# Mutating a helical minibinder against a DUF956 family protein

The target was a DUF956 family protein from Olsenella, possibly a single domain of it. Its binding site combined a helix rich in leucines and charged residues, a strand surface bearing aromatic and charged side chains, and neighbouring loops.

Target sequence: MFNDIIEAQIDCNVLTGGFIPKPGMILCGDAGIEFEGINGARQLCIAWNEIALVRVEVFRGDVRELAVHTDVGQVITLVPNDGAALVRAMGSHLGRDTFVAMDEVATEELNPLEKLRDRLRCRESGRQSPP

The starting minibinder, 84 residues long: SKKDKKELKKGIKNGLKILERHLEELKELDEKYYKDEGYANMLQKKIEKAKKIEDLFEQVDHILYLAKKVLRAIKQIKEAVKNQ

The two are predicted to dock like this:
Amino acid sequence: MFNDIIEAQIDCNVLTGGFIPKPGMILCGDAGIEFEGINGARQLCIAWNEIALVRVEVFRGDVRELAVHTDVGQVITLVPNDGAALVRAMGSHLGRDTFVAMDEVATEELNPLEKLRDRLRCRESGRQSPP
Amino acid sequence: SKKDKKELKKGIKNGLKILERHLEELKELDEKYYKDEGYANMLQKKIEKAKKIEDLFEQVDHILYLAKKVLRAIKQIKEAVKNQ
Repeated sequence: MFNDIIEAQIDCNVLTGGFIPKPGMILCGDAGIEFEGINGARQLCIAWNEIALVRVEVFRGDVRELAVHTDVGQVITLVPNDGAALVRAMGSHLGRDTFVAMDEVATEELNPLEKLRDRLRCRESGRQSPP
Repeated sequence: SKKDKKELKKGIKNGLKILERHLEELKELDEKYYKDEGYANMLQKKIEKAKKIEDLFEQVDHILYLAKKVLRAIKQIKEAVKNQ
């Protein structure tokens, strides 16, 4: 048995074979993380000391996705229902420096929309000044 | 304002067109190289939910975010294929 003690259980999709989502549950325990598929089969045992880096994607204050990088170069993508809980559970075992932001990707075709939002949001914020 | 709202809706329409074009590219790459469009379909569902968001600023936030996710997936597939 990989974990003797299960400390947290978070509903999560795990991306396998490229980008194929597998629904199930991530179990964080004393030894590491496990994935339990919807059929109850436990798999994907990763010890805490095998995790080199965790890239975190945050959107509107919520943790939306984690990319777990192992010492041997594997990348396991986790799409949790409760990302904050997953980060807290993993953070109790991993150092603060293990967690970094997900890499940025250029969306240049959408720059006009982003700038429009920023300009109008700035105007809206000023309009909401105290009466 | 009514003018600001109209301007933002026009930008959203154009942004969605761009986003959905990239999603179609992702679906084509997934089918070609992995024979499964599961992740692209998951992102499509998120796009459809974003279309229903009432707050236009929040709607834009979601469109920009989903575009980032789609383009990241496309980049990752292209890099994986390039290295085979």

On the target, the helical part of the site ran from Glu109 to Glu124. The strands contributed Leu15, Glu57, Phe59, Arg64 and Glu65, and the loops included Gly18 to Pro21 and Met102 to Thr107. The binder met this surface with three helices, chiefly the third.

All structures and binding outcomes described here were computed, and none was measured. Each design was made by mutating the working design, meaning the best one up to that point.

## Glu7 to Tyr and Leu64 to Phe

Mutating Glu7 to Tyr and Leu64 to Phe gave a design that ranked worse than the start. In the binder's first helix, Tyr7 still touched target Leu116 but lost the salt bridge to Arg119. In the third, Phe64 kept target Leu110 and Glu114 and added Leu113, while binder Ala67 lost contact with target Leu110. Either the missing charge or the bulkier rings could have been responsible.

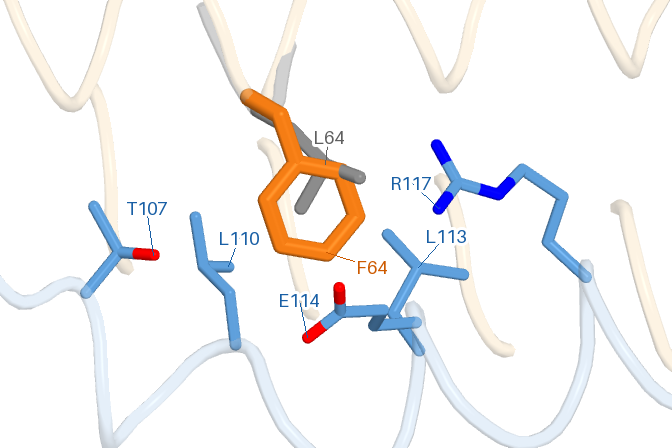
Leu64 to Phe, with the old side chain in gray, the new one in orange, and target residues including Leu110, Leu113 and Glu114 in blue. Throughout, dashed lines are the polar contacts of just the one model drawn; a bond that most other predictions lack is treated as absent in the text.

## Tyr65 to Met

With Tyr65 to Met, predicted affinity fell sharply. This third-helix tyrosine had hydrogen-bonded to target Glu57 and lain against Glu57, Phe59 and Arg64, whereas methionine reached only Phe59. The partly polar strand surface probably favored a broad ring with a hydrogen-bonding tip over a flexible, nonpolar chain.

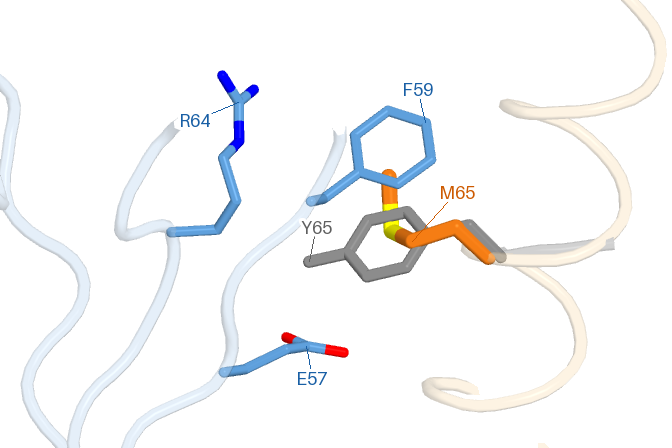
Tyr65 to Met beside target Glu57, Phe59 and Arg64.

## Lys69 to Leu

Lys69 to Leu was predicted to be harmless, but brought no gain and was not kept. The third helix lost this lysine's salt bridges to target Glu57 and Glu65, and leucine only grazed Glu65. Neighbours may have compensated, since binder Lys68 now paired with target Glu57 and binder Tyr39 hydrogen-bonded to target Glu65.

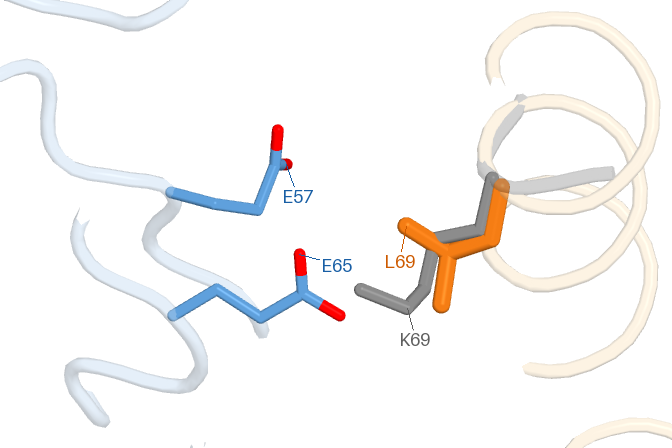
Lys69 to Leu with target Glu57 and Glu65.

## Tyr39 to Phe and Glu58 to Asp

The design combining Tyr39 to Phe with Glu58 to Asp ranked worse. In the second helix, Phe39 stayed against target Leu15 and Phe19 but lost the backbone hydrogen bond to Phe19. In the third, the shorter Asp58 kept the salt bridge to target Arg60 without the packing that glutamate had provided. The effects of these two conservative mutations could not be separated.

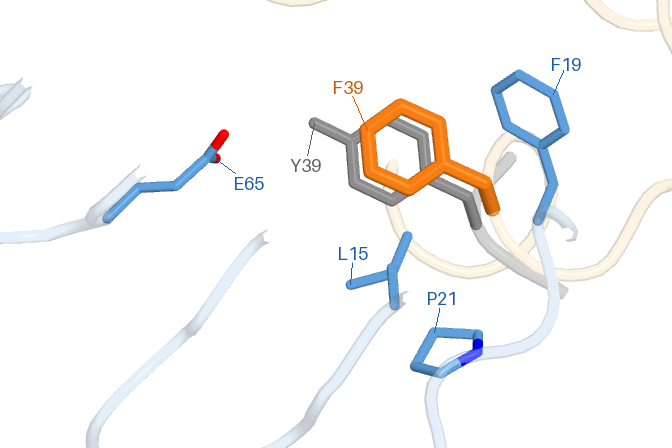
Tyr39 to Phe among target Leu15, Phe19, Pro21 and Glu65.

## Arg21 to Lys

Changing Arg21 to Lys left predicted affinity about the same, and arginine stayed. Both side chains formed a salt bridge from the first helix to target Glu109, suggesting that either positive group could serve there.

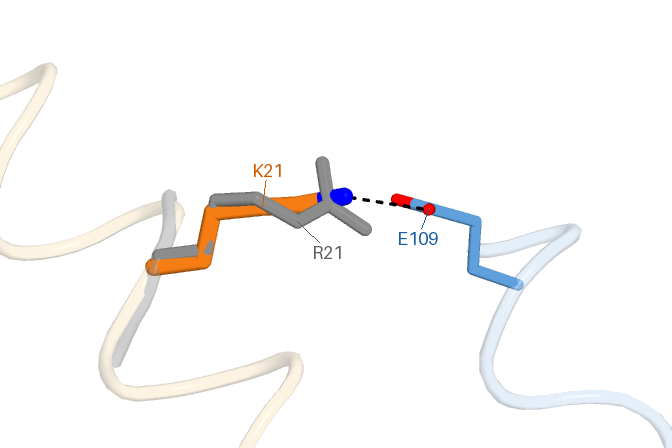
Arg21 to Lys next to target Glu109.

## Tyr34 to Trp and Ile77 to Ala

Together, Tyr34 to Trp and Ile77 to Ala were predicted to be harmful. Tyr34, in the first helix, had rested on target Gly17 and Gly18, while tryptophan merely brushed Phe19. In the third helix, Ala77 lost the isoleucine's contact with target Phe19, and binder Ala73 also parted from that ring. Poorer coverage of this loop plausibly explained the result, though either mutation could have dominated.

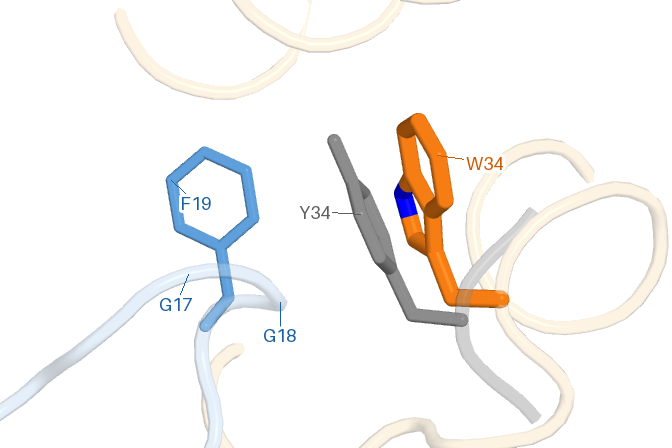
Tyr34 to Trp by target Gly17, Gly18 and Phe19.

## Ala73 to Phe

With Ala73 to Phe, predicted affinity rose, and this became the working design. The third-helix alanine had touched only target Phe19, whereas phenylalanine reached Leu15 as well. Binder Tyr34 gained contact with target Phe19 as binder Tyr39 lost its packing there, and binder Arg72 gained a salt bridge to target Glu65. The ring probably covered hydrophobic surface that a methyl group had left open.

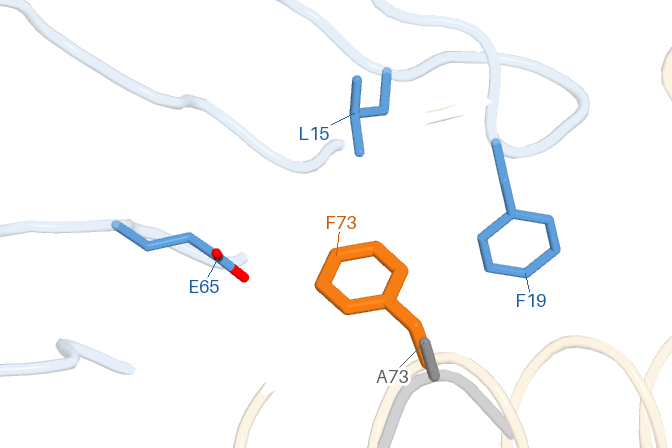
Ala73 to Phe with target Leu15, Phe19 and Glu65.

## Lys68 to Thr

Lys68 to Thr ranked far worse than the new working design. From the third helix, lysine had formed a salt bridge with target Glu104 and leaned on Thr107. Threonine touched only target Val105, and binder Arg72 lost its pairing with target Glu65. Engaging the acidic loop appeared to take a long, positive side chain.

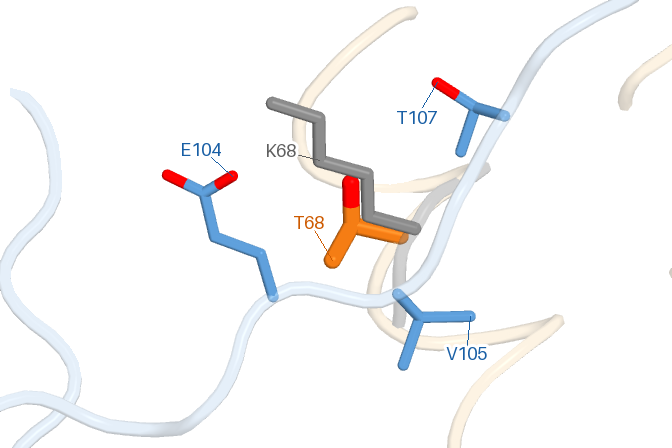
Lys68 to Thr beside target Glu104, Val105 and Thr107.

## Leu64 to Arg

Predicted affinity fell on mutating Leu64 to Arg. The new arginine made a salt bridge to target Glu114 but gave up the leucine's contact with target Leu110. The added charge pair evidently did not repay the loss of nonpolar packing against the target helix.

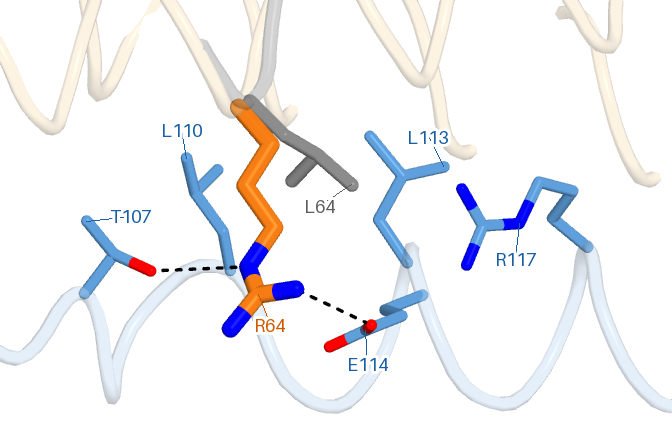
Leu64 to Arg among target Leu110, Leu113, Glu114 and Arg117.

## Arg72 to Asn

Arg72 to Asn was predicted to be very harmful. This third-helix arginine had paired with target Glu57 and Glu65 while lying against Met102 and Val105. Asparagine retained only Val105, and binder Tyr34 also lost target Gly18 and Ile20. A short, neutral side chain was probably unable to link the acidic strand surface to the adjacent loop.

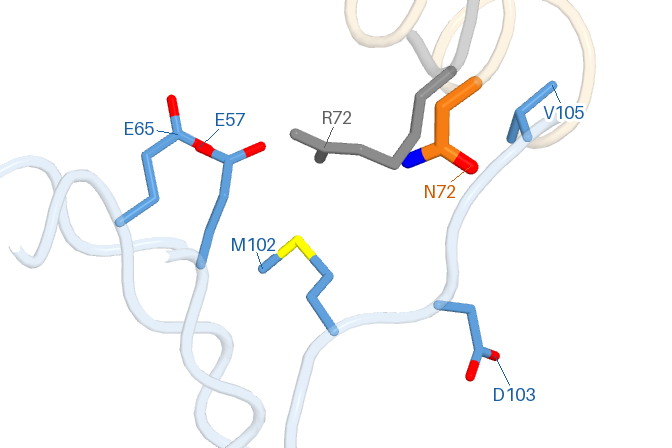
Arg72 to Asn with target Glu57, Glu65, Met102 and Val105.

## His22 to Asn and Ala67 to Ser

The pair His22 to Asn and Ala67 to Ser ranked worse. In the first helix, histidine had hydrogen-bonded to target Glu109, which asparagine scarcely reached. In the third, Ser67 sat against target Leu110, where alanine had made only glancing contact. The lost hydrogen bond or a polar hydroxyl beside a leucine could each have carried a cost.

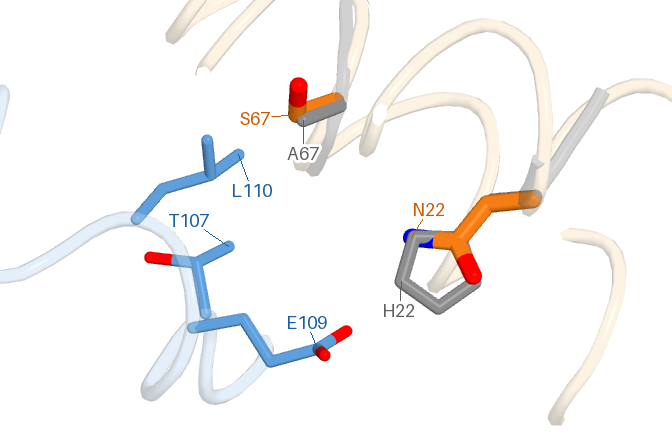
Ala67 to Ser and His22 to Asn near target Thr107, Glu109 and Leu110.

## Tyr39 to Leu and Leu71 to Lys

The design carrying Tyr39 to Leu and Leu71 to Lys ranked better, so both mutations joined Phe73 in the working design. Leu39 kept target Leu15 but lost Pro21 and the backbone hydrogen bond to Phe19, and binder Met42 also left target Pro21. In the third helix, Lys71 preserved the contact with target Thr107 and added a hydrogen bond to the backbone of Ala106. That bond offered a plausible explanation, but neither mutation was tested alone.

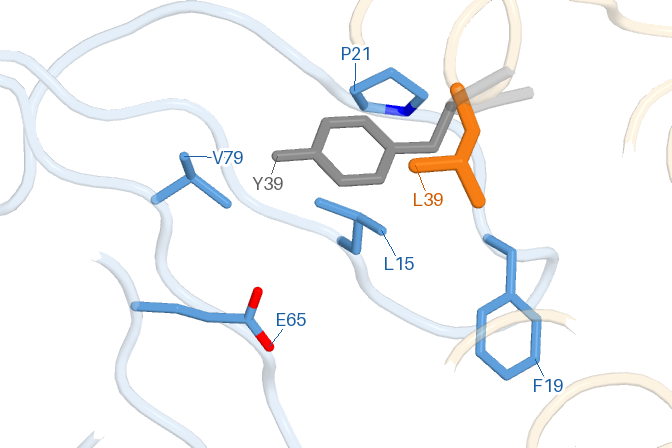
Tyr39 to Leu with nearby target residues, including Leu15, Phe19 and Pro21.

## Tyr65 to Arg and Ile77 to Leu

After Tyr65 to Arg and Ile77 to Leu, predicted affinity fell steeply. Arg65 formed a salt bridge to target Glu57 and touched Phe59, but no longer met target Arg64. Binder Lys69 and Arg72 both lost their pairing with target Glu57, perhaps through competition among positive charges. Leu77 still touched target Phe19, making position 65 the likelier cause, although this design did not isolate it.

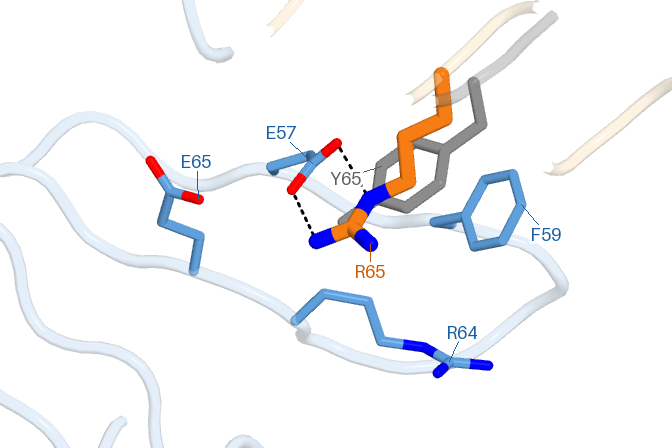
Tyr65 to Arg beside target Glu57, Phe59, Arg64 and Glu65.

## His62 to Asn

His62 to Asn ranked about level with the working design and was not adopted. Asparagine contacted target Phe59 from the third helix as histidine had, so a ring seemed unnecessary here. The salt bridge between binder Glu7 and target Arg119 also disappeared, at no evident cost.

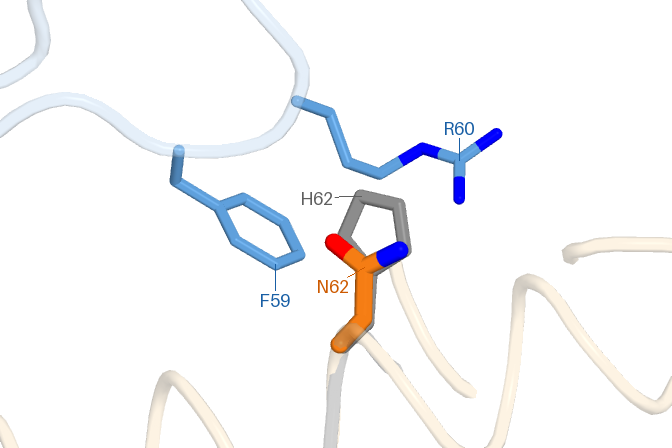
His62 to Asn next to target Phe59 and Arg60.

## Val60 to Ala and His62 to Asn

Combining Val60 to Ala with His62 to Asn was predicted to be harmless, and the working design stayed as it was. In the third helix, Ala60 kept target Arg117 but lost Leu113, while Asn62 again met target Phe59. Nearby binder residues may have made up the difference, as Ile63, Leu64 and Ala67 picked up target Leu113, Arg117 and Leu110, respectively.

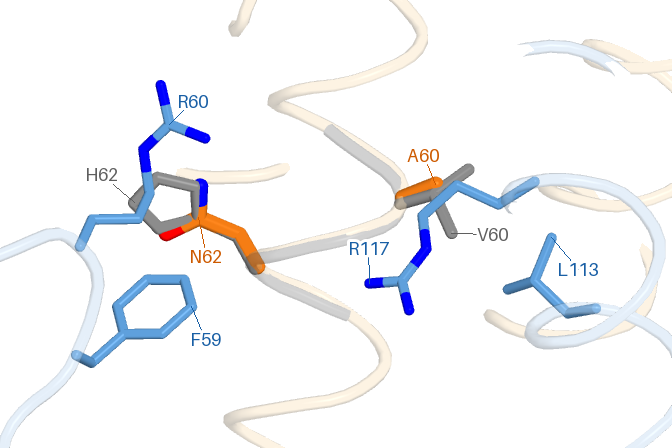
Val60 to Ala and His62 to Asn with target Phe59, Arg60, Leu113 and Arg117.

## Glu7 to Asp and Leu8 to Tyr

Glu7 to Asp and Leu8 to Tyr together lowered predicted affinity. Both first-helix positions kept their target partners, Leu116 and Arg119 for Asp7 and Leu116 and Leu120 for Tyr8, so their own contacts did not explain the fall. The cost may have been indirect: binder Phe57 lost target Leu120, and binder Asp61 lost its salt bridge to target Arg121, although other contacts formed elsewhere.

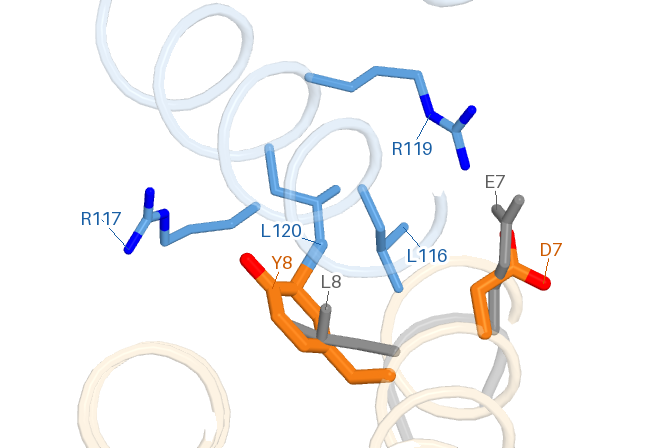
Leu8 to Tyr and Glu7 to Asp by target Leu116, Arg117, Arg119 and Leu120.

## Phe57 to Trp and Tyr65 to Val

With Phe57 to Trp and Tyr65 to Val, the design ranked far worse. In the third helix, Trp57 held on to target Arg117, Leu120 and Arg121 but lost Glu124. Val65 touched only target Phe59, giving up Arg64 and the hydrogen bond to Glu57. This resembled the earlier methionine at position 65 and again pointed to the missing tyrosine, though tryptophan may have contributed.

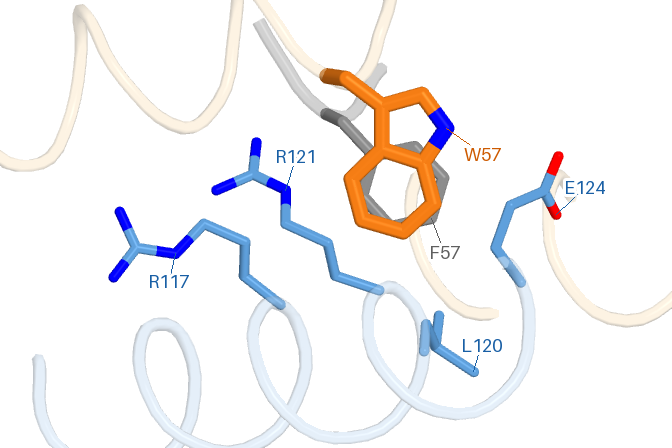
Phe57 to Trp among target Arg117, Leu120, Arg121 and Glu124.

## Val60 to Lys and Asp61 to Asn

Val60 to Lys with Asp61 to Asn was predicted to be severely harmful. The binder could not be placed reliably on the target, so the new contacts were unknown. Previously, Val60 had touched target Leu113 and Arg117, and its third-helix neighbour Asp61 had met target Phe59 and formed salt bridges with Arg60, Arg117 and Arg121. Removing a negative charge and adding a positive one beside these arginines probably turned attraction into repulsion.

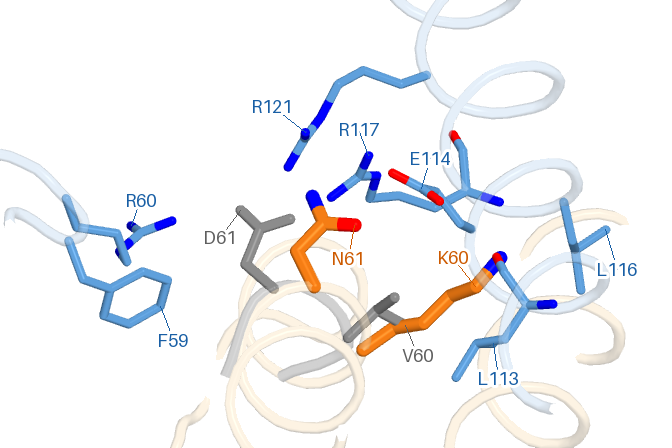
Asp61 to Asn and Val60 to Lys, laid onto the earlier design's pose, with target residues including Arg60, Leu113, Arg117 and Arg121.

## Tyr39 to Leu, Leu71 to Lys and Ala73 to Phe together

The best design overall carried Tyr39 to Leu, Leu71 to Lys and Ala73 to Phe. It ranked better than the start, and its interface was predicted with confidence.

Final sequence: SKKDKKELKKGIKNGLKILERHLEELKELDEKYYKDEGLANMLQKKIEKAKKIEDLFEQVDHILYLAKKVKRFIKQIKEAVKNQ

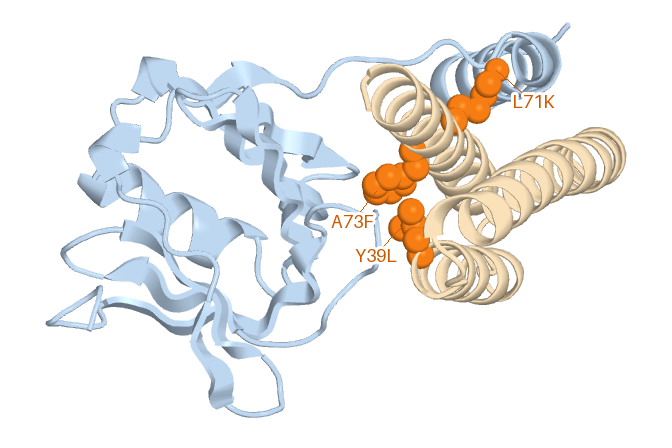
The whole final complex, with the target in pale blue, the binder in pale orange and the side chains that differ from the start as orange spheres.

The predictions favored a binder whose third helix matched the changing chemistry along the site. Single mutations gave the clearest support to Tyr65, a hydrogen-bonding ring over target Glu57 and Phe59, and to the long, positive Lys68 and Arg72, facing target Glu104, Glu57 and Glu65. They also favored leucine over arginine at position 64, against target Leu110, and a large hydrophobic side chain at 73, reaching target Leu15.

Paired mutations gave less certain support to an acidic residue at binder position 61 among the target's arginines, and to Leu39 together with Lys71. They also argued for keeping binder Leu8, His22 and Phe57 along the target helix, and Tyr34 and Ile77 around target Phe19. The binder tolerated lysine at 21, alanine at 60, asparagine at 62 and leucine at 69.

The changes to avoid, by these predictions, were replacing binder Tyr65, putting short neutral residues at 68 or 72, trading the nonpolar contact at 64 for a salt bridge, and making positions 60 and 61 more positive beside the target's arginine cluster.